Designing an antibody Fv against a Spirochaetota cupin domain-containing protein

The target is a cupin domain-containing protein from Spirochaetota, or one domain of it: MIKKKNEMVTSVREKMRGGNGSVLATSLMDEGTIAHCRLFSELKLEKGCSIGQHDHVNETEYYLITGGQGIVTEADGEKTVSAGDLVITGGGASHAIRNEGDEPLTFIALIILD

The starting antibody Fv is: VH: QVQLVQSGAEVKKPGASVKVSCKASGYNFDLYAHHWVRQAPGQGLEWMGRIYPDGVTAKYAPRLQDRVTMTRDTSTSTVYMELSSLRSEDTAVYYCARLSRLEENYWGQGTTVTVSS VL: DVVMTQSPLSLPVTLGQPASISCKSSQSLDDDDLGTNLNWFQQRPGQSPRRLIYEASKRDSGVPDRFSGSGSGTDFTLKISRVEAEDVGVYYCMQNDYSSVTFGQGTRLEIK

Predicted starting complex, target first:
């Protein structure tokens, strides 16, 4: 079965998690349609946009980077990520991500509940 | 055109069971969870639960958990709700619905279930 | 469990006048990932419910612009700028999250 792109809702999240600018969020599957999953979306951050620092308790968030470059801030510092990289945050750990590059930063975000 | 078409009205005695069907059309049935909501005469809306598209996972309202079962048949694009050990307070209109946070919401026409001795 | 409390429960309104309905939740409905999880539904007499507002303030397709939603956190409001005869019915606030769906008690809007 195929879900077409025009069946997906895109919205803008301003200052997501206390970050800067906007995040363009495309819902791939809505909350409550996949068991044990509360988010399955494609996120797009233009230059200078960010998602602020936040933690994940009783859940794990996965970012699969699909385009551009990002800077992920974890408890032990900042780390550069690029297309193909997987960011994994759970067990009470925290992260932030920002785009300081010239290309849009795009990634798939998936949140699985414990 | 999205449609949720429910089975017809039912009259039941206390202690019996009822199984209501809801046939979906106009969208990909396997992409969505389906919900059941009931409304007793003159009362508000009460969520009963949802069945996920995996066909094995369901979540039920705690008040009804011991008496409700939700199932689905992908081959006919149909969801079912079965309520057992019926009581007079189960008299209500039963709705199936596709309830999405961001996507469109669709409701069946409702099925009246009357429980009387 | 999220408890949704509406006020008033009965709302008689003169035709053409504004109407306002309050909904309070027992916990914040703000979600930094998914948006504010507050919906408003209308149920006309003898009909299935219909969503009017999602994400607290966004009108669903085909909903007249006289309907508006506002609020965040635990306090939300549905407004009808000029009530028309077709607006008679019961209005419900609703949250739909991963764990459950919860409706308010409903507000019956009537023309007086």
């Amino acid at each position: 079965m195929i879900k077409k792109k025009n069946e997906m809702v895109t919205s803008v999240r301003e200052k997501m998690r206390g970050g800067n600018g906007s995040v363009l969020a495309t819902s791939l599957m809505d909350e409550g349609t996949i068991a044990h999953c509360r988010l399955f979306s494609e996120l797009k951050l233009e230059k200078g946009c960010s998602i602020g620092q936040h933690d994940h308790v009783n859940e794990t968030e996965y970012y699969l980077i699909t385009g551009g470059q990002g800077i992920v801030t974890e408890a032990d510092g900042e780390k550069t990520v690029s297309a193909g990289d997987l960011v994994i945050t759970g067990g009470g750990a925290s992260h932030a991500i920002r785009n300081e590059g010239d290309e849009p930063l795009t990634f798939i975000a998936l949140i699985i509940l414990d | 055109q999205v449609q949720l078409v429910q089975s017809g009205a039912e009259v039941k005695k206390p202690g019996a069971s009822v199984k209501v069907s809801c046939k979906a059309s106009g969208y990909n049935f396997d992409l969505y969870a389906h919900h059941w909501v009931r409304q007793a005469p003159g009362q508000g809306l009460e969520w009963m639960g949802r069945i996920y598209p995996d066909g094995v996972t369901a979540k039920y309202a705690p008040r009804l958990q011991d008496r409700v079962t939700m199932t689905r048949d992908t081959s006919t694009s149909t969801v079912y709700m079965e309520l057992s050990s019926l009581r007079s307070e189960d008299t209500a209109v039963y709705y199936c619905a596709r309830l999405s946070r961001l996507e469109e919401n669709y409701w069946g026409q409702g099925t009246t279930v009357t429980v009387s001795s | 469990d999220v408890v949704m409390t509406q006020s008033p429960l009965s709302l008689p309104v003169t035709l053409g006048q504004p109407a306002s309905i309050s909904c309070k939740s027992s916990q914040s409905l703000d979600d930094d990932d998914l948006g504010t999880n507050l919906n408003w539904f209308q149920q006309r007499p003898g009909q299935s419910p219909r969503r009017l507002i999602y994400e607290a303030s966004k009108r669903d397709s085909g909903v007249p612009d006289r309907f508006s939603g506002s609020g965040s956190g635990t306090d939300f409001t549905l407004k009808i700028s000029r009530v028309e005869a077709e607006d008679v019915g019961v209005y419900y606030c609703m949250q739909n999250d991963y764990s459950s769906v919860t409706f308010g008690q409903g507000t019956r809007l009537e023309i007086k």

The site centres on the target loop from Met29 to Ala35, which includes the acidic Asp30 and Glu31. The heavy chain also reaches Met1, Lys3 and Val9, while the light chain meets Arg13, Arg17 and Arg38. Binder residues carry H: (heavy) or L: (light), target residues have no prefix, and numbering is sequential along each chain. All structures and outcomes here are computed, not measured.

1. How does H:A33W with L:D31Q look for binding? Result: Very poor; predicted binding deteriorates sharply. H:Ala33 lies just against Gly32 and Thr33, and L:Asp31 forms a salt bridge with Arg38. The variant cannot be placed reliably on the target, so we can only infer that tryptophan crowds the loop or that the lost charge matters. The start remains the running best.

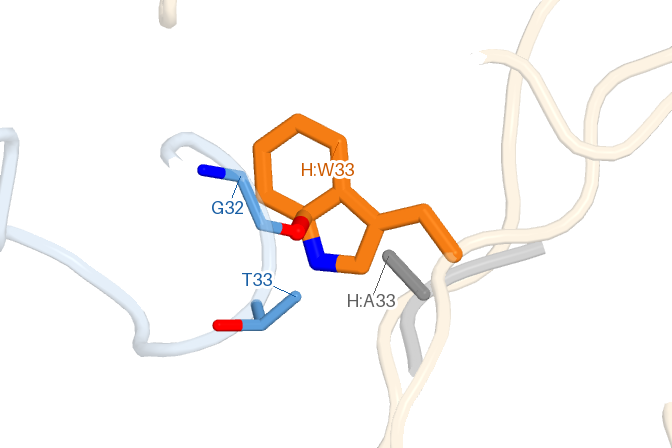
H:A33W beside Gly32 and Thr33, with the old side chain gray, the new one orange and target residues blue. Each close-up shows one of several predicted models, with close polar atoms joined by dashes; only those that persist from model to model count as bonds in the text.

2. May I ask whether H:L31G with H:Y52F is bad news for binding? Result: No, it is predicted to be good news. H:Gly31 gives up leucine's packing against Met1, Lys3 and Met29, while H:Phe52 covers Gly32 through Ala35 as tyrosine does. L:Tyr98 gains contact with Ala35. Shedding bulk or a hydroxyl may let the loop settle better. Both substitutions enter the running best.

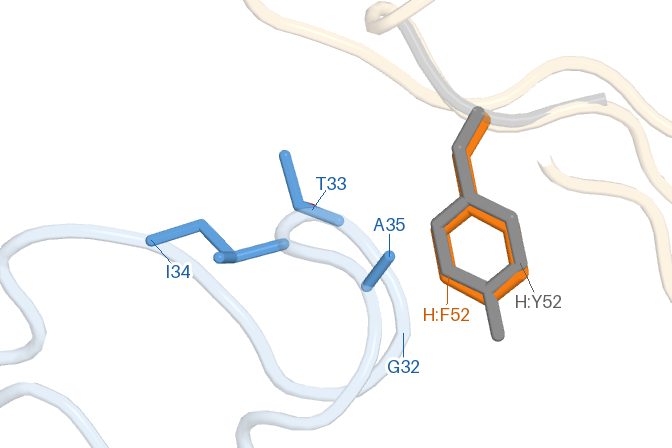
H:Y52F beside target Gly32, Thr33, Ile34 and Ala35.

3. How, does H:Y32I with H:F52Y change binding? Result: It greatly erodes predicted binding. H:Ile32 loses tyrosine's faint contact with Glu7 and Thr33, while H:Tyr52 keeps the same loop partners. Elsewhere, H:Arg101 and L:Tyr98 stop packing against Glu31, suggesting a disturbance beyond the substituted sites. Neither substitution is kept.

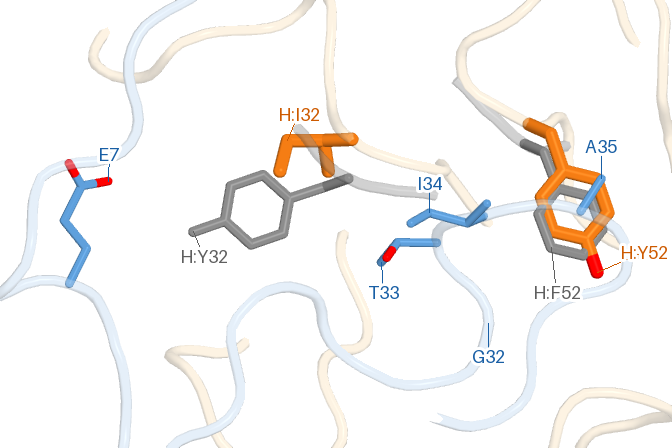
H:F52Y and H:Y32I with target Glu7 and Gly32 through Ala35.

4. If we introduce H:T57N and L:N96M, should we expect the binder to improve? Result: Yes, improvement is expected. H:Asn57 rests on Ala35 as threonine does, and L:Met96, like asparagine, only grazes Glu31. H:Asn28 gains a hydrogen bond to Glu7, while L:Asp31 loses its salt bridge to Arg38. These contacts do not clearly explain the gain. Both substitutions are carried forward.

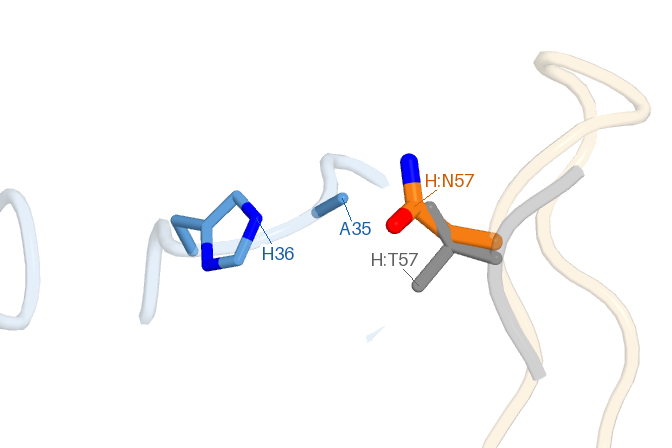
H:T57N near target Ala35 and His36.

5. Does H:A33T with L:G35Q make this a better binder? Result: No, a far worse one in the prediction. H:Thr33 turns a marginal contact into a hydrogen bond to the Gly32 backbone and packing on Thr33. However, L:Gln35 brushes Val12 instead of Arg13, and neighbouring L:Leu34 loses its backbone hydrogen bond to Arg13. Glycine may allow a light-chain loop shape that glutamine resists. The running best stands.

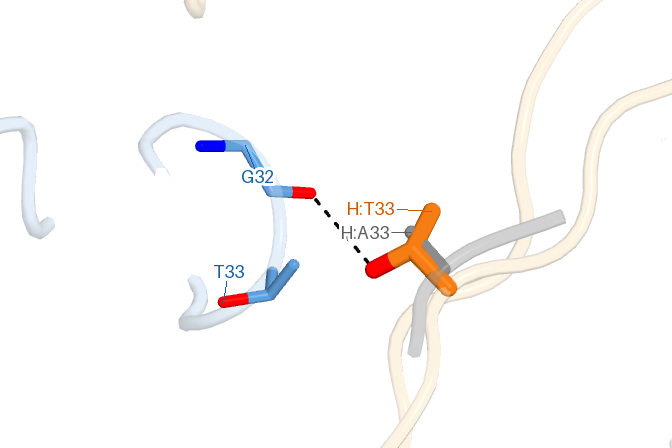
H:A33T beside target Gly32 and Thr33.

6. How do H:F52V and H:E103I look for binding? Result: Poor; modelled binding deteriorates. H:Val52 keeps only Thr33 from the stretch that phenylalanine covers. H:Ile103 trades the salt bridge with Lys3 for packing on Val9, a contact H:Leu102 loses. Reduced loop coverage and the missing charge pair could each contribute. The variant is dropped.

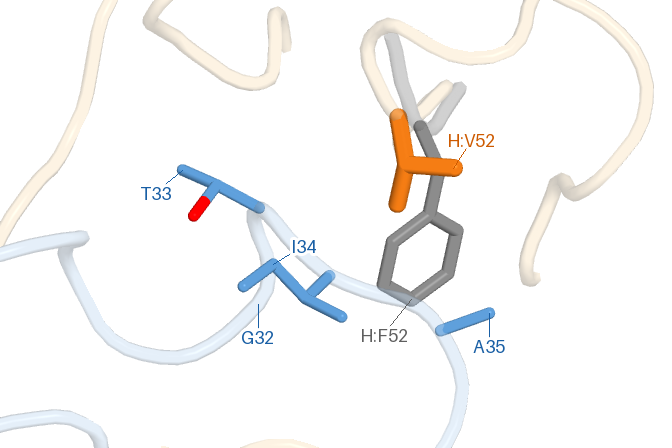
H:F52V with target Gly32 through Ala35.

7. Would H:P53N, L:D32P and L:S99N together be bad news for binding? Result: No, the prediction is good news. H:Asn53 keeps proline's packing on Thr33 and adds a hydrogen bond between their backbones, plausibly because it has the amide hydrogen that proline lacks. L:Pro32 retains contact with Arg17, and L:Asn99, like serine, has no lasting target partner. H:Arg50 and H:Arg101 gain packing on Gly32 and Asp30, respectively. The credit cannot be divided, and all three join the running best.

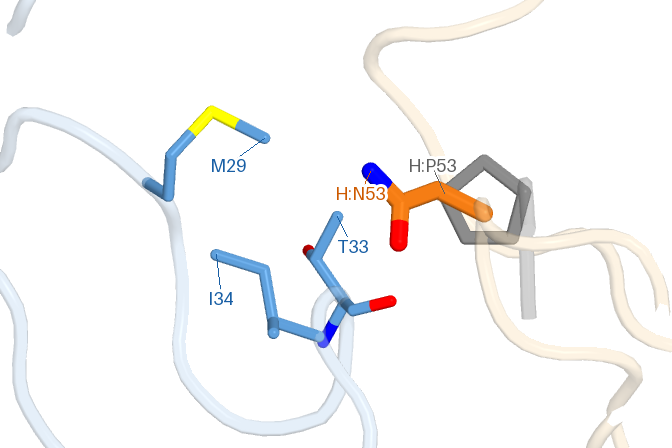
H:P53N near target Met29, Thr33 and Ile34.

8. Briefly, how do H:N53L and L:P32I change binding? Result: They erode computed binding. H:Leu53 preserves the backbone bond with Thr33 and adds packing on Ile34, while L:Ile32 still lies against Arg17. The contacts leave the decline unexplained, and the running best is unchanged.

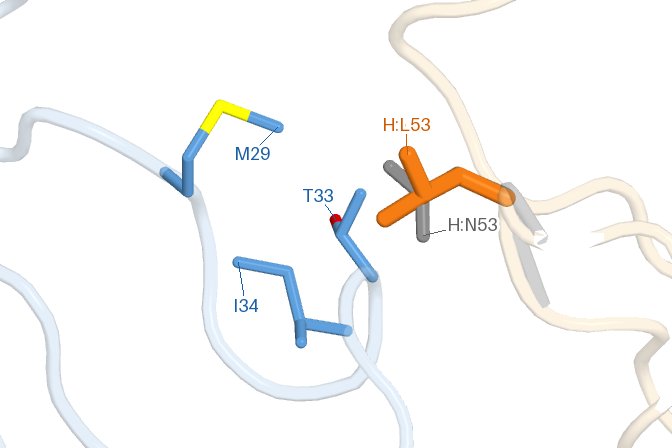
H:N53L near target Met29, Thr33 and Ile34.

9. If we introduce H:G31P and L:G35D, should we expect improvement? Result: No, expect a decline. Where the glycines hardly reach the target, H:Pro31 packs against Met1 and L:Asp35 forms a salt bridge with Arg13. But L:Glu55 loses its own bridge to Arg13, and L:Leu34 no longer packs against Glu31 or Leu39. The new contacts seem to come at the expense of established ones. Neither substitution stays.

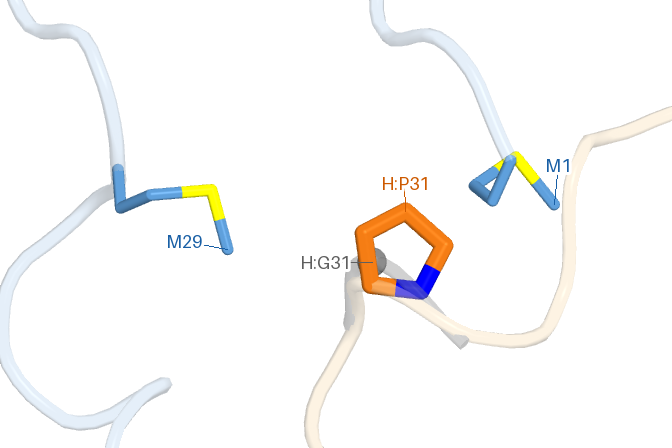
H:G31P beside target Met1 and Met29.

10. Do H:N28R and L:G35K make a better binder? Result: No, a worse one is predicted. H:Arg28 keeps asparagine's contacts with Met1 and Ile2 and adds a salt bridge to Glu7. L:Lys35 bonds to the Val12 backbone and lies against Arg13. Yet L:Leu34 loses its backbone bond to Arg13 and L:Asp33 its packing on Leu39, just as in variant 5, which again suggests that this loop prefers glycine. The running best holds.

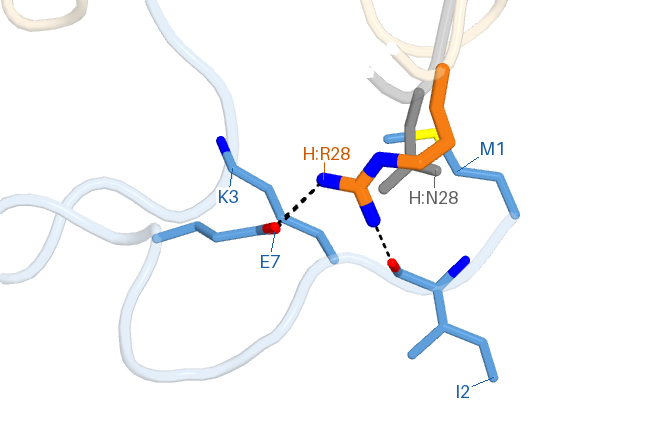
H:N28R with target Met1, Ile2, Lys3 and Glu7.

11. How does H:L102W with H:E103W look for binding? Result: Poor; predicted binding weakens. H:Trp102 keeps Val9 and adds Ser27. H:Trp103 spreads over Lys3, Met8, Val9 and Ser27 through Asp30, and bonds to the Glu7 backbone. The Lys3 salt bridge disappears, however, as does H:Arg101's packing on Asp30. Broader contact apparently fails to repay those losses, and the variant is set aside.

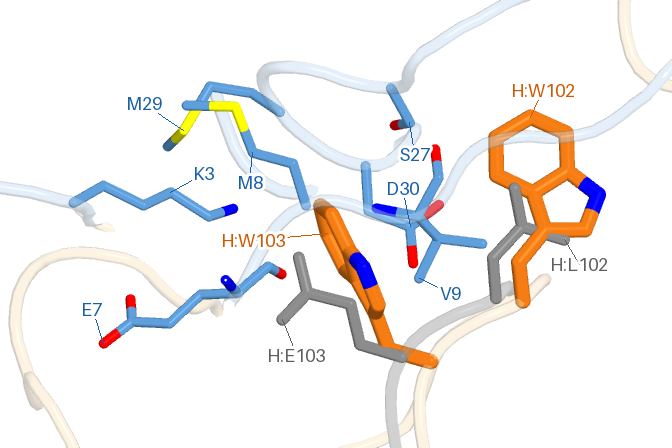
H:E103W and H:L102W among target residues including Lys3, Glu7, Val9, Ser27 and Asp30.

12. May I ask whether H:F52V, H:L99T and H:L102G are bad news? Result: Yes, very bad news for modelled binding. H:Val52 holds Thr33 and Ala35 but releases Gly32 and Ile34. H:Thr99 loses a faint contact with Asp30, and H:Gly102 merely skims Val9, where leucine packs. Removing so much hydrophobic surface probably loosens the fit, even though L:Asp31 regains its bridge to Arg38. None is kept.

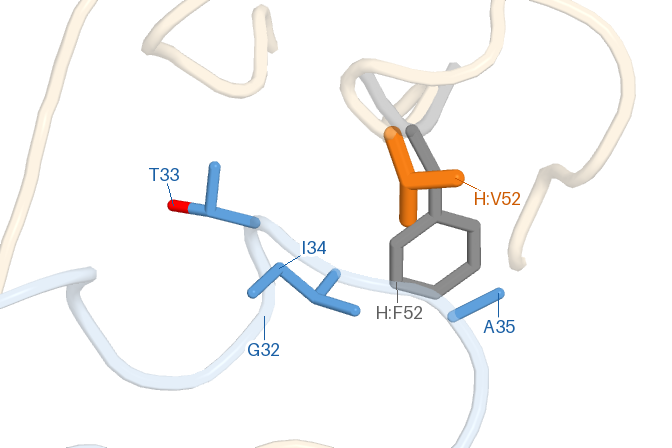
H:F52V beside target Gly32, Thr33, Ile34 and Ala35.

13. In short, what do H:Y32M, H:F52G and H:R101Y do to binding? Result: They severely erode predicted binding. H:Met32 remains peripheral, and H:Gly52 has no ring to lay across the loop. H:Tyr101 forfeits arginine's salt bridge with Glu31, along with its backbone hydrogen bond and packing at Asp30. Losing both shape and charge matching at the central loop is the likely cause. We keep the running best.

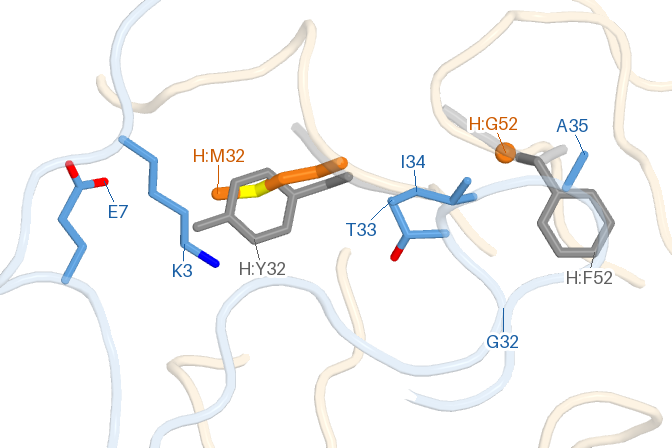
H:F52G and H:Y32M with target Lys3, Glu7 and Gly32 through Ala35.

14. With H:F52Y, H:E103S and L:D33I, should we expect the binder to improve? Result: No, a decline is expected. H:Tyr52 retains the loop contacts, but H:Ser103 loses the salt bridge to Lys3. L:Ile33 still packs against Met16 and Leu39 and gains a backbone bond to Arg13, yet cannot pair with Arg17 and Arg38 as aspartate does. These basic residues appear to favor acidic partners, though the added hydroxyl may also matter. The variant is discarded.

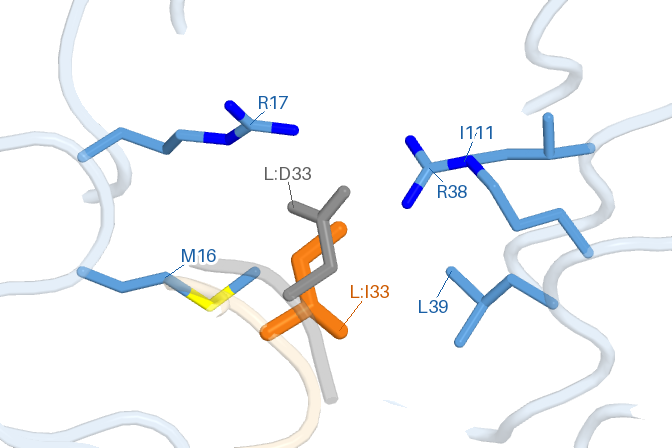
L:D33I among target Met16, Arg17, Arg38, Leu39 and Ile111.

15. Does H:G31D with H:N53T make a better binder? Result: No, a worse one, as computed. H:Asp31 packs against Met1 and Lys3, unlike glycine, but brings negative charge close to Glu7. H:Thr53 keeps the backbone pairing with Thr33 and adds a hydrogen bond there, while L:Tyr98 loses contact with Cys37. Repulsion is a plausible cause, though it is not isolated. Neither substitution is retained.

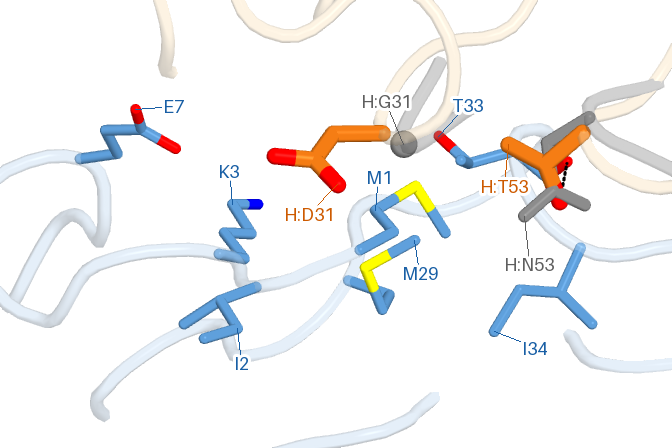
H:N53T and H:G31D among target residues including Met1, Lys3, Glu7 and Thr33.

The overall best is variant 7, predicted to bind far better than the start. It carries H:L31G, H:Y52F, H:P53N, H:T57N, L:D32P, L:N96M and L:S99N.

Its sequence is: VH: QVQLVQSGAEVKKPGASVKVSCKASGYNFDGYAHHWVRQAPGQGLEWMGRIFNDGVNAKYAPRLQDRVTMTRDTSTSTVYMELSSLRSEDTAVYYCARLSRLEENYWGQGTTVTVSS VL: DVVMTQSPLSLPVTLGQPASISCKSSQSLDDPDLGTNLNWFQQRPGQSPRRLIYEASKRDSGVPDRFSGSGSGTDFTLKISRVEAEDVGVYYCMQMDYNSVTFGQGTRLEIK

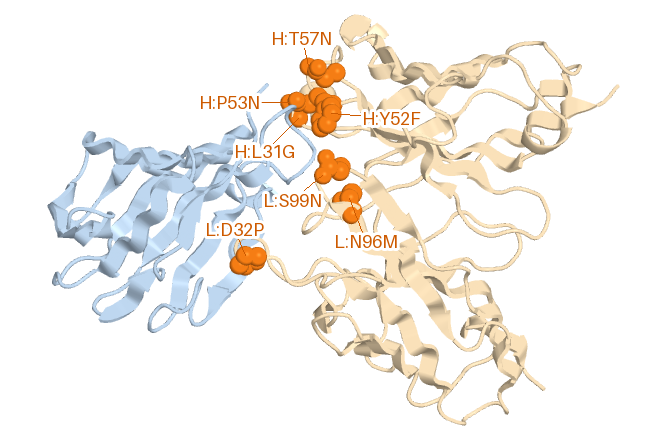
The whole final complex, with the target pale blue, the binder pale orange and side chains that differ from the start as orange spheres.

What, then, does this target want? Since substitutions always come in groups here, preferences at single positions are inferences. At the central loop, the predictions favor the aromatic H:Phe52 across Gly32 through Ala35, H:Asn53 pairing with the Thr33 backbone, and the positive H:Arg101 at Asp30 and Glu31. L:Tyr98 adds a ring against Glu31 and Ala35 through Cys37.

Around that loop, they favor acids facing basic residues: H:Glu103 at Lys3, L:Asp33 at Arg17 and Arg38, and L:Glu55 at Arg13. Moderate hydrophobic side chains complete the fit, with H:Leu102 on Val9 and L:Leu34 on Leu39, while H:Gly31, H:Ala33 and L:Gly35 stay small. The predictions argue against shrinking or hydroxylating H:Phe52, removing those salt bridges, and adding bulk that gains new contacts by displacing existing ones.